# An antibody Fv against a bacterial toxin

The target is a toxin, or possibly one domain of it, from an uncultured bacterium. Its site spans helices, neighbouring strands and connecting loops.

Target sequence: MKYLDWDEKKNQKLISERGISFEEIKVAMESGKILDNFDHSNQTHYPGQKIMAVEINGYVYLVPYVEEKKKYFLKTIIPSRKATKKYLRR

Starting Fv: VH: EVQLVESGGGLVQPGGSLRLSCAASGLTLSSYSMRWVRQAPGKGLEWVSLIVISGTAIYADSVKGRFIISRHNSKNILYLQMNSLRAEDTAVYFCARFSGHGGADVWGQGTAVTVSA VL: DIQLTQSPSFLSASVGDRVTITCRASQGIDSEVAWYQQKPGRAPKLLIYAADLLQSGVPSRFSGSGSGTVFTLTISSLQPEDFATYYCQQAEKVPWTFGQGTKLEIK

Here is the predicted structure of the unmutated complex.
Amino acid sequence: MKYLDWDEKKNQKLISERGISFEEIKVAMESGKILDNFDHSNQTHYPGQKIMAVEINGYVYLVPYVEEKKKYFLKTIIPSRKATKKYLRR
Amino acid sequence: EVQLVESGGGLVQPGGSLRLSCAASGLTLSSYSMRWVRQAPGKGLEWVSLIVISGTAIYADSVKGRFIISRHNSKNILYLQMNSLRAEDTAVYFCARFSGHGGADVWGQGTAVTVSA
Amino acid sequence: DIQLTQSPSFLSASVGDRVTITCRASQGIDSEVAWYQQKPGRAPKLLIYAADLLQSGVPSRFSGSGSGTVFTLTISSLQPEDFATYYCQQAEKVPWTFGQGTKLEIK
């Protein structure tokens, strides 16, 4: 698996506003909690972006990212009640 | 199996200091965001502090600059160092793990802090 | 900060009754609401998260609904063990604020 990278200013904003960090995503991925992986539906505005669906403690997050030669660059963390219901059958 | 047990509460004078501990079993603290929440006697719940996996901490305005959240990963203990204590800090203090974006799914039973002259 | 106001603050009901508690947010919080039950001298217990998702091990008589600014917790058939104070909490943004609580007494 390629290593994970992200913008640390974005990470700090996620922490300060929502209390979640890219490090939580990393731990979930290392624990085998990637539920799905697909291309971003809007390739016109987000060319080359993919989305991981990642479970953290019974909730699913959508994580847009760009795949590079040696790394995945994570863009943001989007909590998704719809994905939670879809993947975890609630 | 998953348990959080707080300790270190007690009676302290205004201006004093106290360190609370939260020992975890059945979960690895360094893999989760952890929070302290308090409840003054006869009152509701108030979020106090959060520490995320990276160790970055955030605080409620009412305690910022006076309280320090931290953890010791190998001991699996979460701490809350409380300095410059005031009467309004009198409360039962809970440590908690939050279940994703939905709330706290694991709570300790709390430790009581009384700040009184 | 996002303020949560619960109604009623106090409720008295009989075993078997259907009970509804409302939580109103001062601004939109999508569906990022949790509900807790707290009995005297005990820690809160998570019942509902994300407005309507039932926490594992919670009886199915508990349900949640709502979006935006108005949310409800419903107990479809009140049991004697449901005597408690109930809190809502918003999980949308820091600081994570709680409602003032609703004390439910069983007659």

Numbering is sequential along each chain. Every structure and outcome here is computed, and no affinity has been measured. Each trial is compared with the template, the best design so far.

## The third loops

What does heavy-chain F98Q do in CDR-H3? The modelled interface improves. Phenylalanine only grazes target N57, whereas glutamine hydrogen-bonds to the backbone of target G19 and, through its own backbone, to N57. Heavy-chain G100 also gains a backbone bond to N57. Some contacts with target Y59, Y61 and T84 lapse, but an amide seems to suit this spot, offering bonds a phenyl ring cannot. The change enters the template.

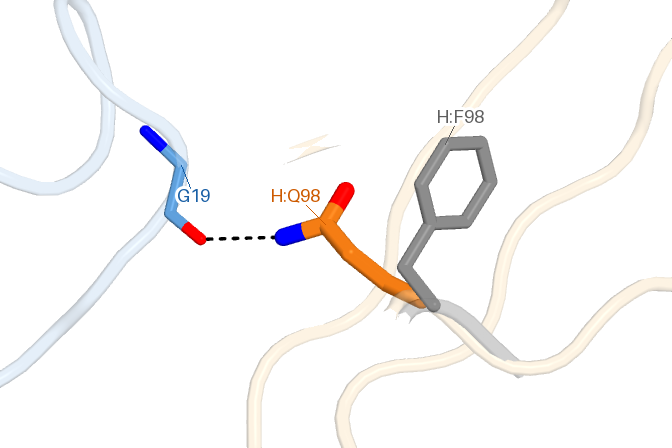
Heavy-chain F98Q beside target G19, with the old side chain gray, the new one orange and target residues blue. Dashes in these pictures mark polar contacts in a single prediction; a bond that most other predictions lack is treated as absent in the text.

How does light-chain V94I fare in CDR-L3? The modelled interface deteriorates sharply. Valine lies against target S16, E17 and R18. Isoleucine keeps the backbone bond to E17 but stops packing against it, suggesting little room for an extra carbon.

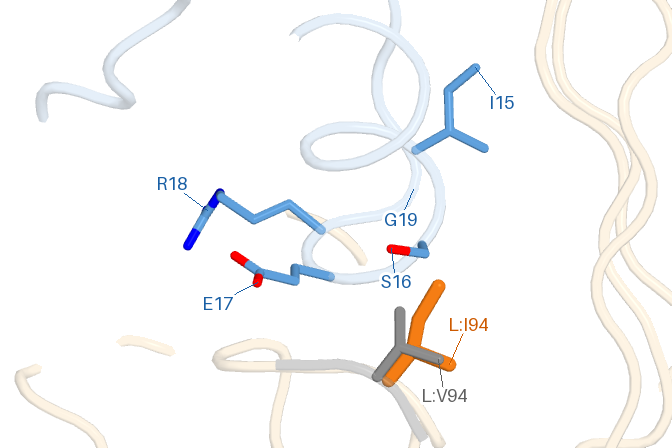
Light-chain V94I with target I15 through G19.

What follows from heavy-chain S99G with light-chain K93H? The modelled interface deteriorates. Before and after, these positions merely brush target N57 and E17, respectively. Backbone bonds from heavy-chain I53 to target E24 and heavy-chain G100 to N57 disappear, though neither change can be singled out.

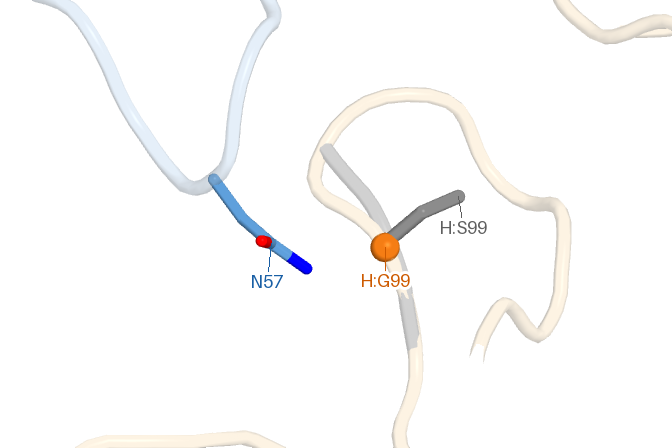
Heavy-chain S99G near target N57.

## The charged flanks of the site

What happens with light-chain S31D in CDR-L1? A large deterioration of the modelled interface follows. Serine hardly reaches target R81, while aspartate forms a salt bridge with it. However, light-chain A50 loses its backbone bond to R81, and heavy-chain I53 loses contacts with target E23 and E24. The new bridge may come at the expense of the existing fit.

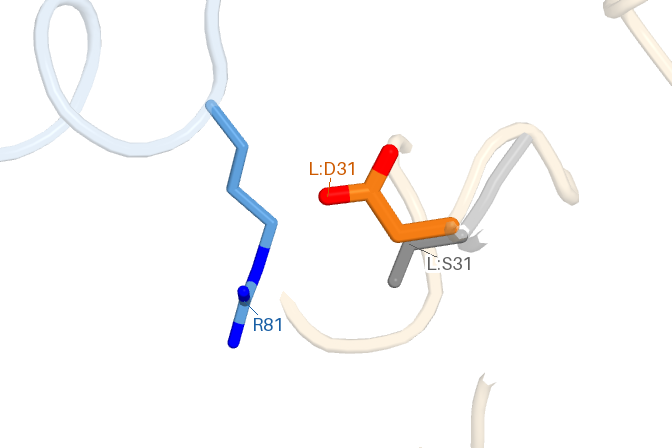
Light-chain S31D beside target R81.

How does heavy-chain S54D play out in CDR-H2? The modelled interface deteriorates greatly. Serine rests against target E23, and aspartate puts a negative charge close to both E23 and target E8. Repulsion is the likely cause, and heavy-chain I53 also loses its bond to target E24.

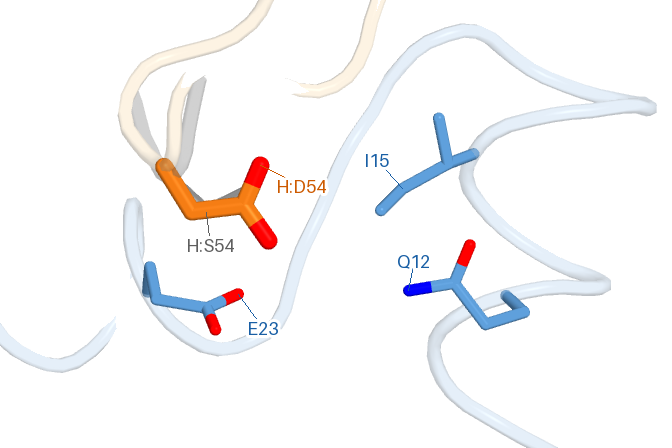
Heavy-chain S54D with target Q12, I15 and E23.

What comes of heavy-chain Y32F/L50Y? The modelled interface deteriorates severely. In the template, heavy-chain Y32 meets target N57 and L50 meets target G19, but the variant cannot be placed reliably. A ring may crowd G19, although the lost hydroxyl at position 32 could also matter.

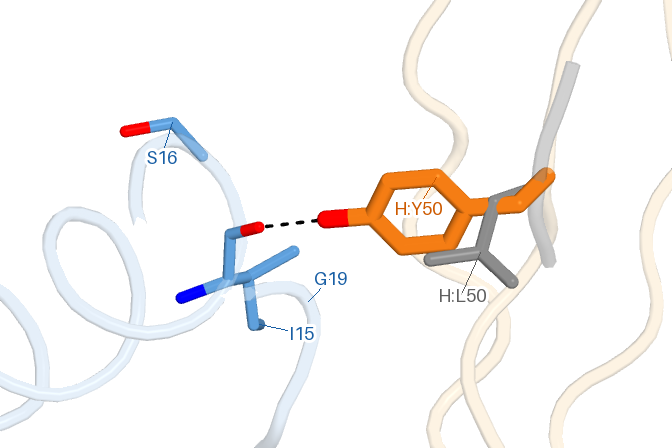
Heavy-chain L50Y with target I15, S16 and G19.

What does light-chain A50V/L54K do in CDR-L2? The modelled interface deteriorates sharply. Light-chain A50 originally nestles against target Y59 and R81, and the L54 backbone bonds to target R89. No trustworthy pose remains, so crowding by valine or repulsion between lysine and R89 are only possibilities.

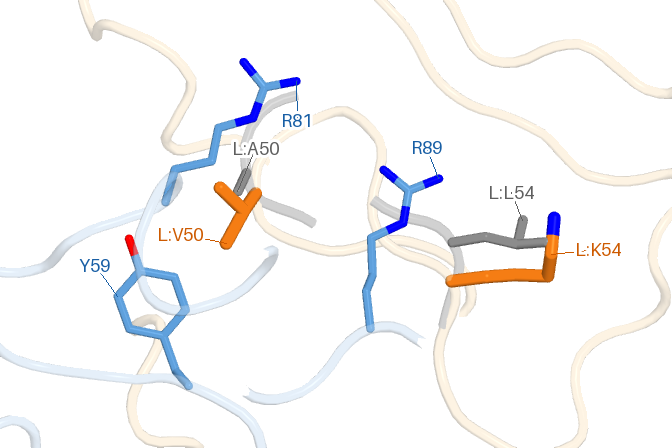
Light-chain A50V/L54K with target Y59, R81 and R89.

How does light-chain D52N fare in the same loop? The modelled interface deteriorates by a wide margin. Aspartate forms salt bridges with target R81 and K85, whereas the similarly shaped but neutral asparagine only hydrogen-bonds to R81. This basic patch appears to need the negative charge.

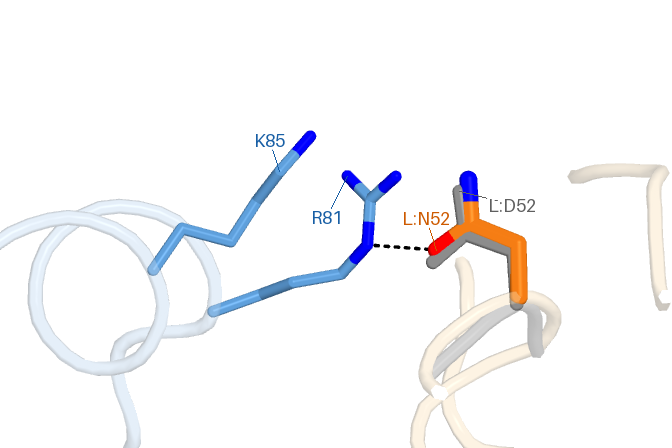
Light-chain D52N with target R81 and K85.

What about heavy-chain S33D in CDR-H1? The modelled interface deteriorates. Serine's hydrogen bond to target E24 gives way to neighbouring carboxylates, which probably repel each other. Heavy-chain I53 loses its bond to E24 too.

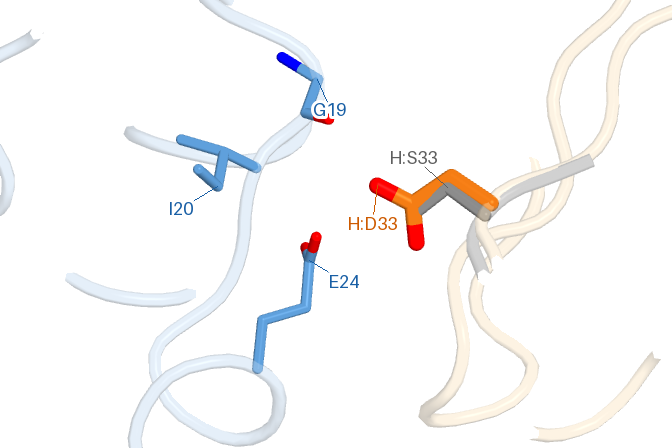
Heavy-chain S33D with target G19, I20 and E24.

Where does heavy-chain S54A/S99G lead? The modelled interface deteriorates greatly. Alanine touches target E23 as serine does, and position 99 still skims target N57. Light-chain V94 slips off target S16, but the contacts do not explain so large a decline.

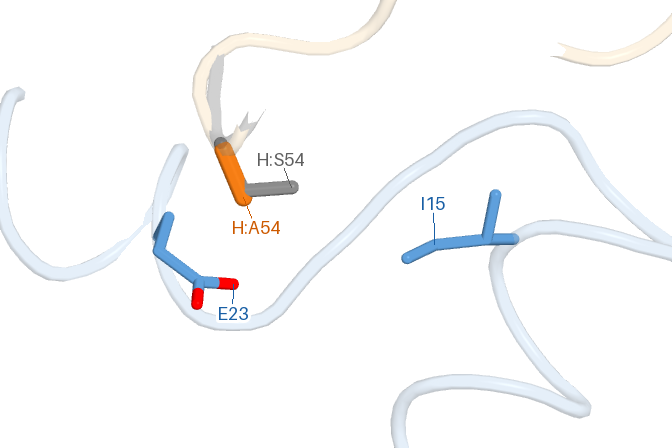
Heavy-chain S54A with target I15 and E23.

## Around target N57 and Y59

What results from heavy-chain S99R with light-chain L53F? The modelled interface deteriorates. Arginine packs against target N57 more than serine does. Leucine touches target K85 and R89, while phenylalanine spreads across Y59, R81, T84, K85 and R90. Yet heavy-chain Q98 and G100 lose their backbone bonds to N57, which the broader packing apparently does not offset.

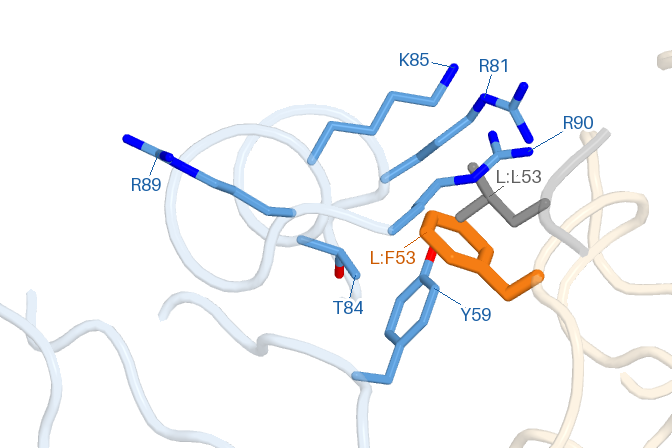
Light-chain L53F with target Y59, R81, T84, K85, R89 and R90.

How does heavy-chain V52W with light-chain A50E turn out? The modelled interface deteriorates severely. The template's valine sits against target I15 and its alanine against target Y59 and R81, but the variant has no dependable pose. Both replacements are larger, and either might overfill its space.

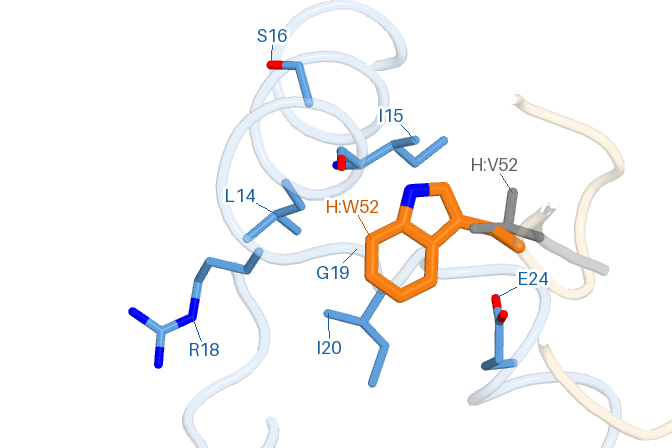
Heavy-chain V52W, laid onto the template's pose, with target L14, I15, S16, R18, G19, I20 and E24.

What does heavy-chain Y32W bring to CDR-H1? The modelled interface is essentially unchanged, and the template stays. Either ring packs against target N57. Light-chain bonds to target G58 and Y59 appear as heavy-chain Q98 and G100 release their bonds to N57, so gains and losses may cancel.

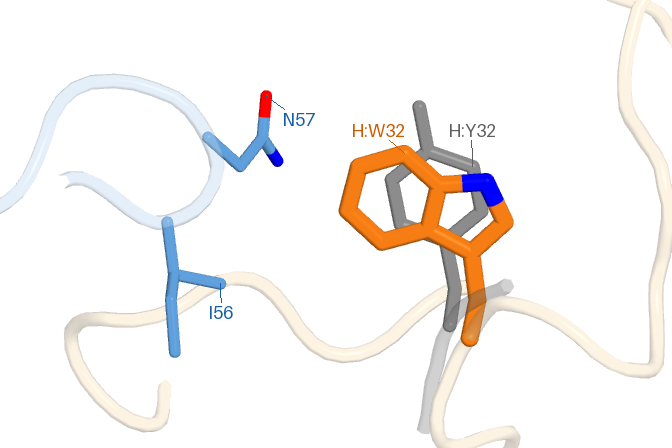
Heavy-chain Y32W with target I56 and N57.

## The heavy-chain loops and CDR-L3

What happens with heavy-chain I53V/S54G in CDR-H2? The modelled interface improves. Valine still packs against target E23 and E24 but leaves V27, and its backbone bond moves from E24 to target S21. Glycine scarcely touches E23, where serine had packed. Heavy-chain V52 now reaches target G19, and heavy-chain G100 gains a backbone bond to target I56. Smaller side chains may let the loop settle closer, though the credit belongs to the pair. Both join the template.

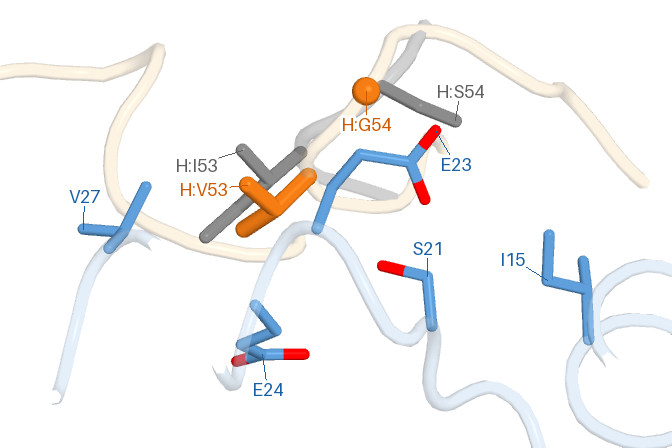
Heavy-chain I53V/S54G with target I15, S21, E23, E24 and V27.

How does heavy-chain S33V/S99G compare? The modelled interface holds about level, and the pair is not kept. Valine packs against target E24 in place of serine's hydrogen bond, while position 99 stays marginal to target N57. The heavy-chain V53 backbone bond switches from target S21 to E24. Position 33 thus seems able to do without its hydroxyl in this setting.

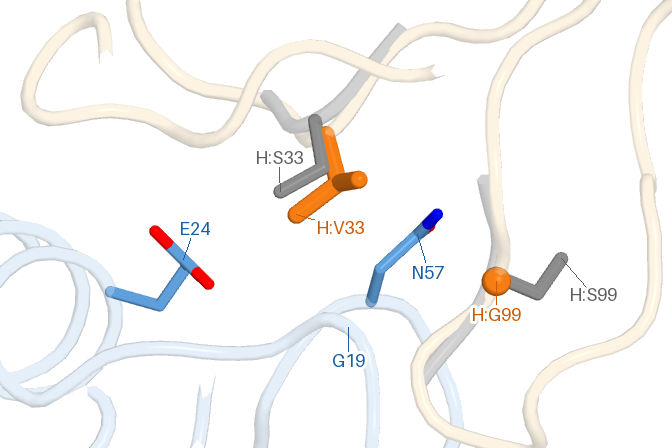
Heavy-chain S33V/S99G with target G19, E24 and N57.

What does light-chain W96F do in CDR-L3? The modelled interface hardly changes, so the template keeps tryptophan. That ring rests on target G19, whereas phenylalanine only brushes R18 and G19, suggesting that this packing contributes little.

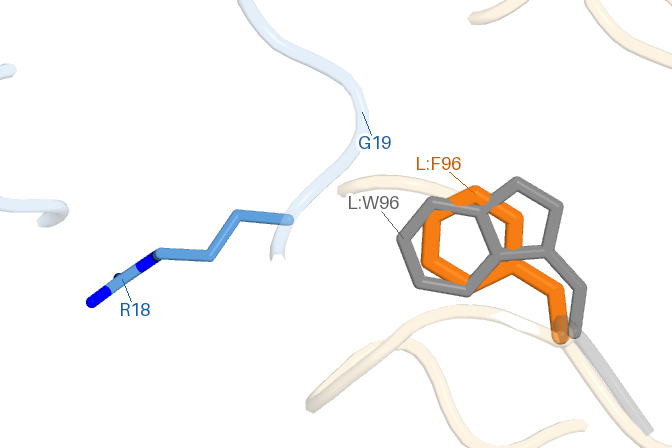
Light-chain W96F with target R18 and G19.

What comes of heavy-chain S31E/S99N? The modelled interface deteriorates. Glutamate packs against target V27, which serine only grazes, and position 99 remains peripheral to target N57. Heavy-chain Y32 and Q98 lose contacts with N57, and heavy-chain G100 its bond to target I56. These losses plausibly outweigh added light-chain contacts.

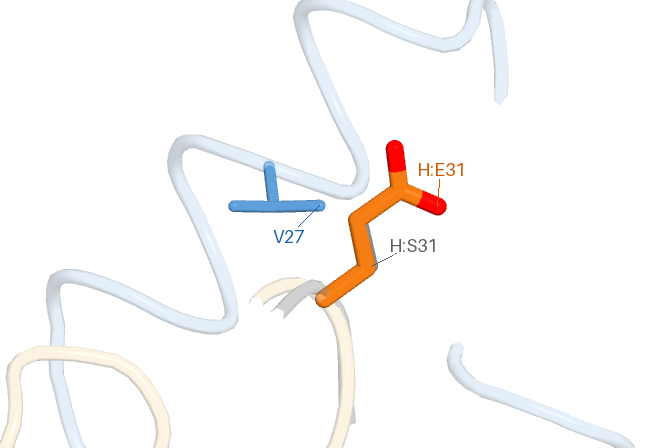
Heavy-chain S31E beside target V27.

## The whole interface

The best design carries heavy-chain I53V/S54G/F98Q. Its modelled interface is confidently predicted and greatly improved over the start.

Final Fv: VH: EVQLVESGGGLVQPGGSLRLSCAASGLTLSSYSMRWVRQAPGKGLEWVSLIVVGGTAIYADSVKGRFIISRHNSKNILYLQMNSLRAEDTAVYFCARQSGHGGADVWGQGTAVTVSA VL: DIQLTQSPSFLSASVGDRVTITCRASQGIDSEVAWYQQKPGRAPKLLIYAADLLQSGVPSRFSGSGSGTVFTLTISSLQPEDFATYYCQQAEKVPWTFGQGTKLEIK

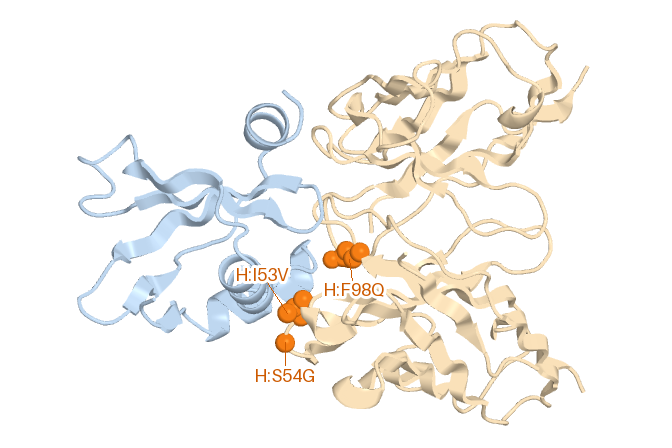
The final complex, with the target pale blue, the binder pale orange and side chains differing from the start as orange spheres.

The predictions favor glutamine at heavy-chain 98, reaching the backbone of target G19, with CDR-H3 backbone bonds to target I56 and N57. They favor the compact heavy-chain V53/G54 pair beside target S21, E23 and E24, and the negative charge of light-chain D52 facing target R81. Light-chain 94 does better with valine than isoleucine against target S16 through R18. Heavy-chain 32 and light-chain 96 each tolerate the other aromatic ring tried there alone.

The predictions disfavor aspartate at heavy-chain 33 or 54, near the target's glutamates, and at light-chain 31 despite its salt bridge. Larger residues at heavy-chain 50 and 52 or light-chain 50 also warrant caution, although they are tested only in pairs. Added contacts are not favored in themselves, particularly when existing backbone bonds are lost along the way.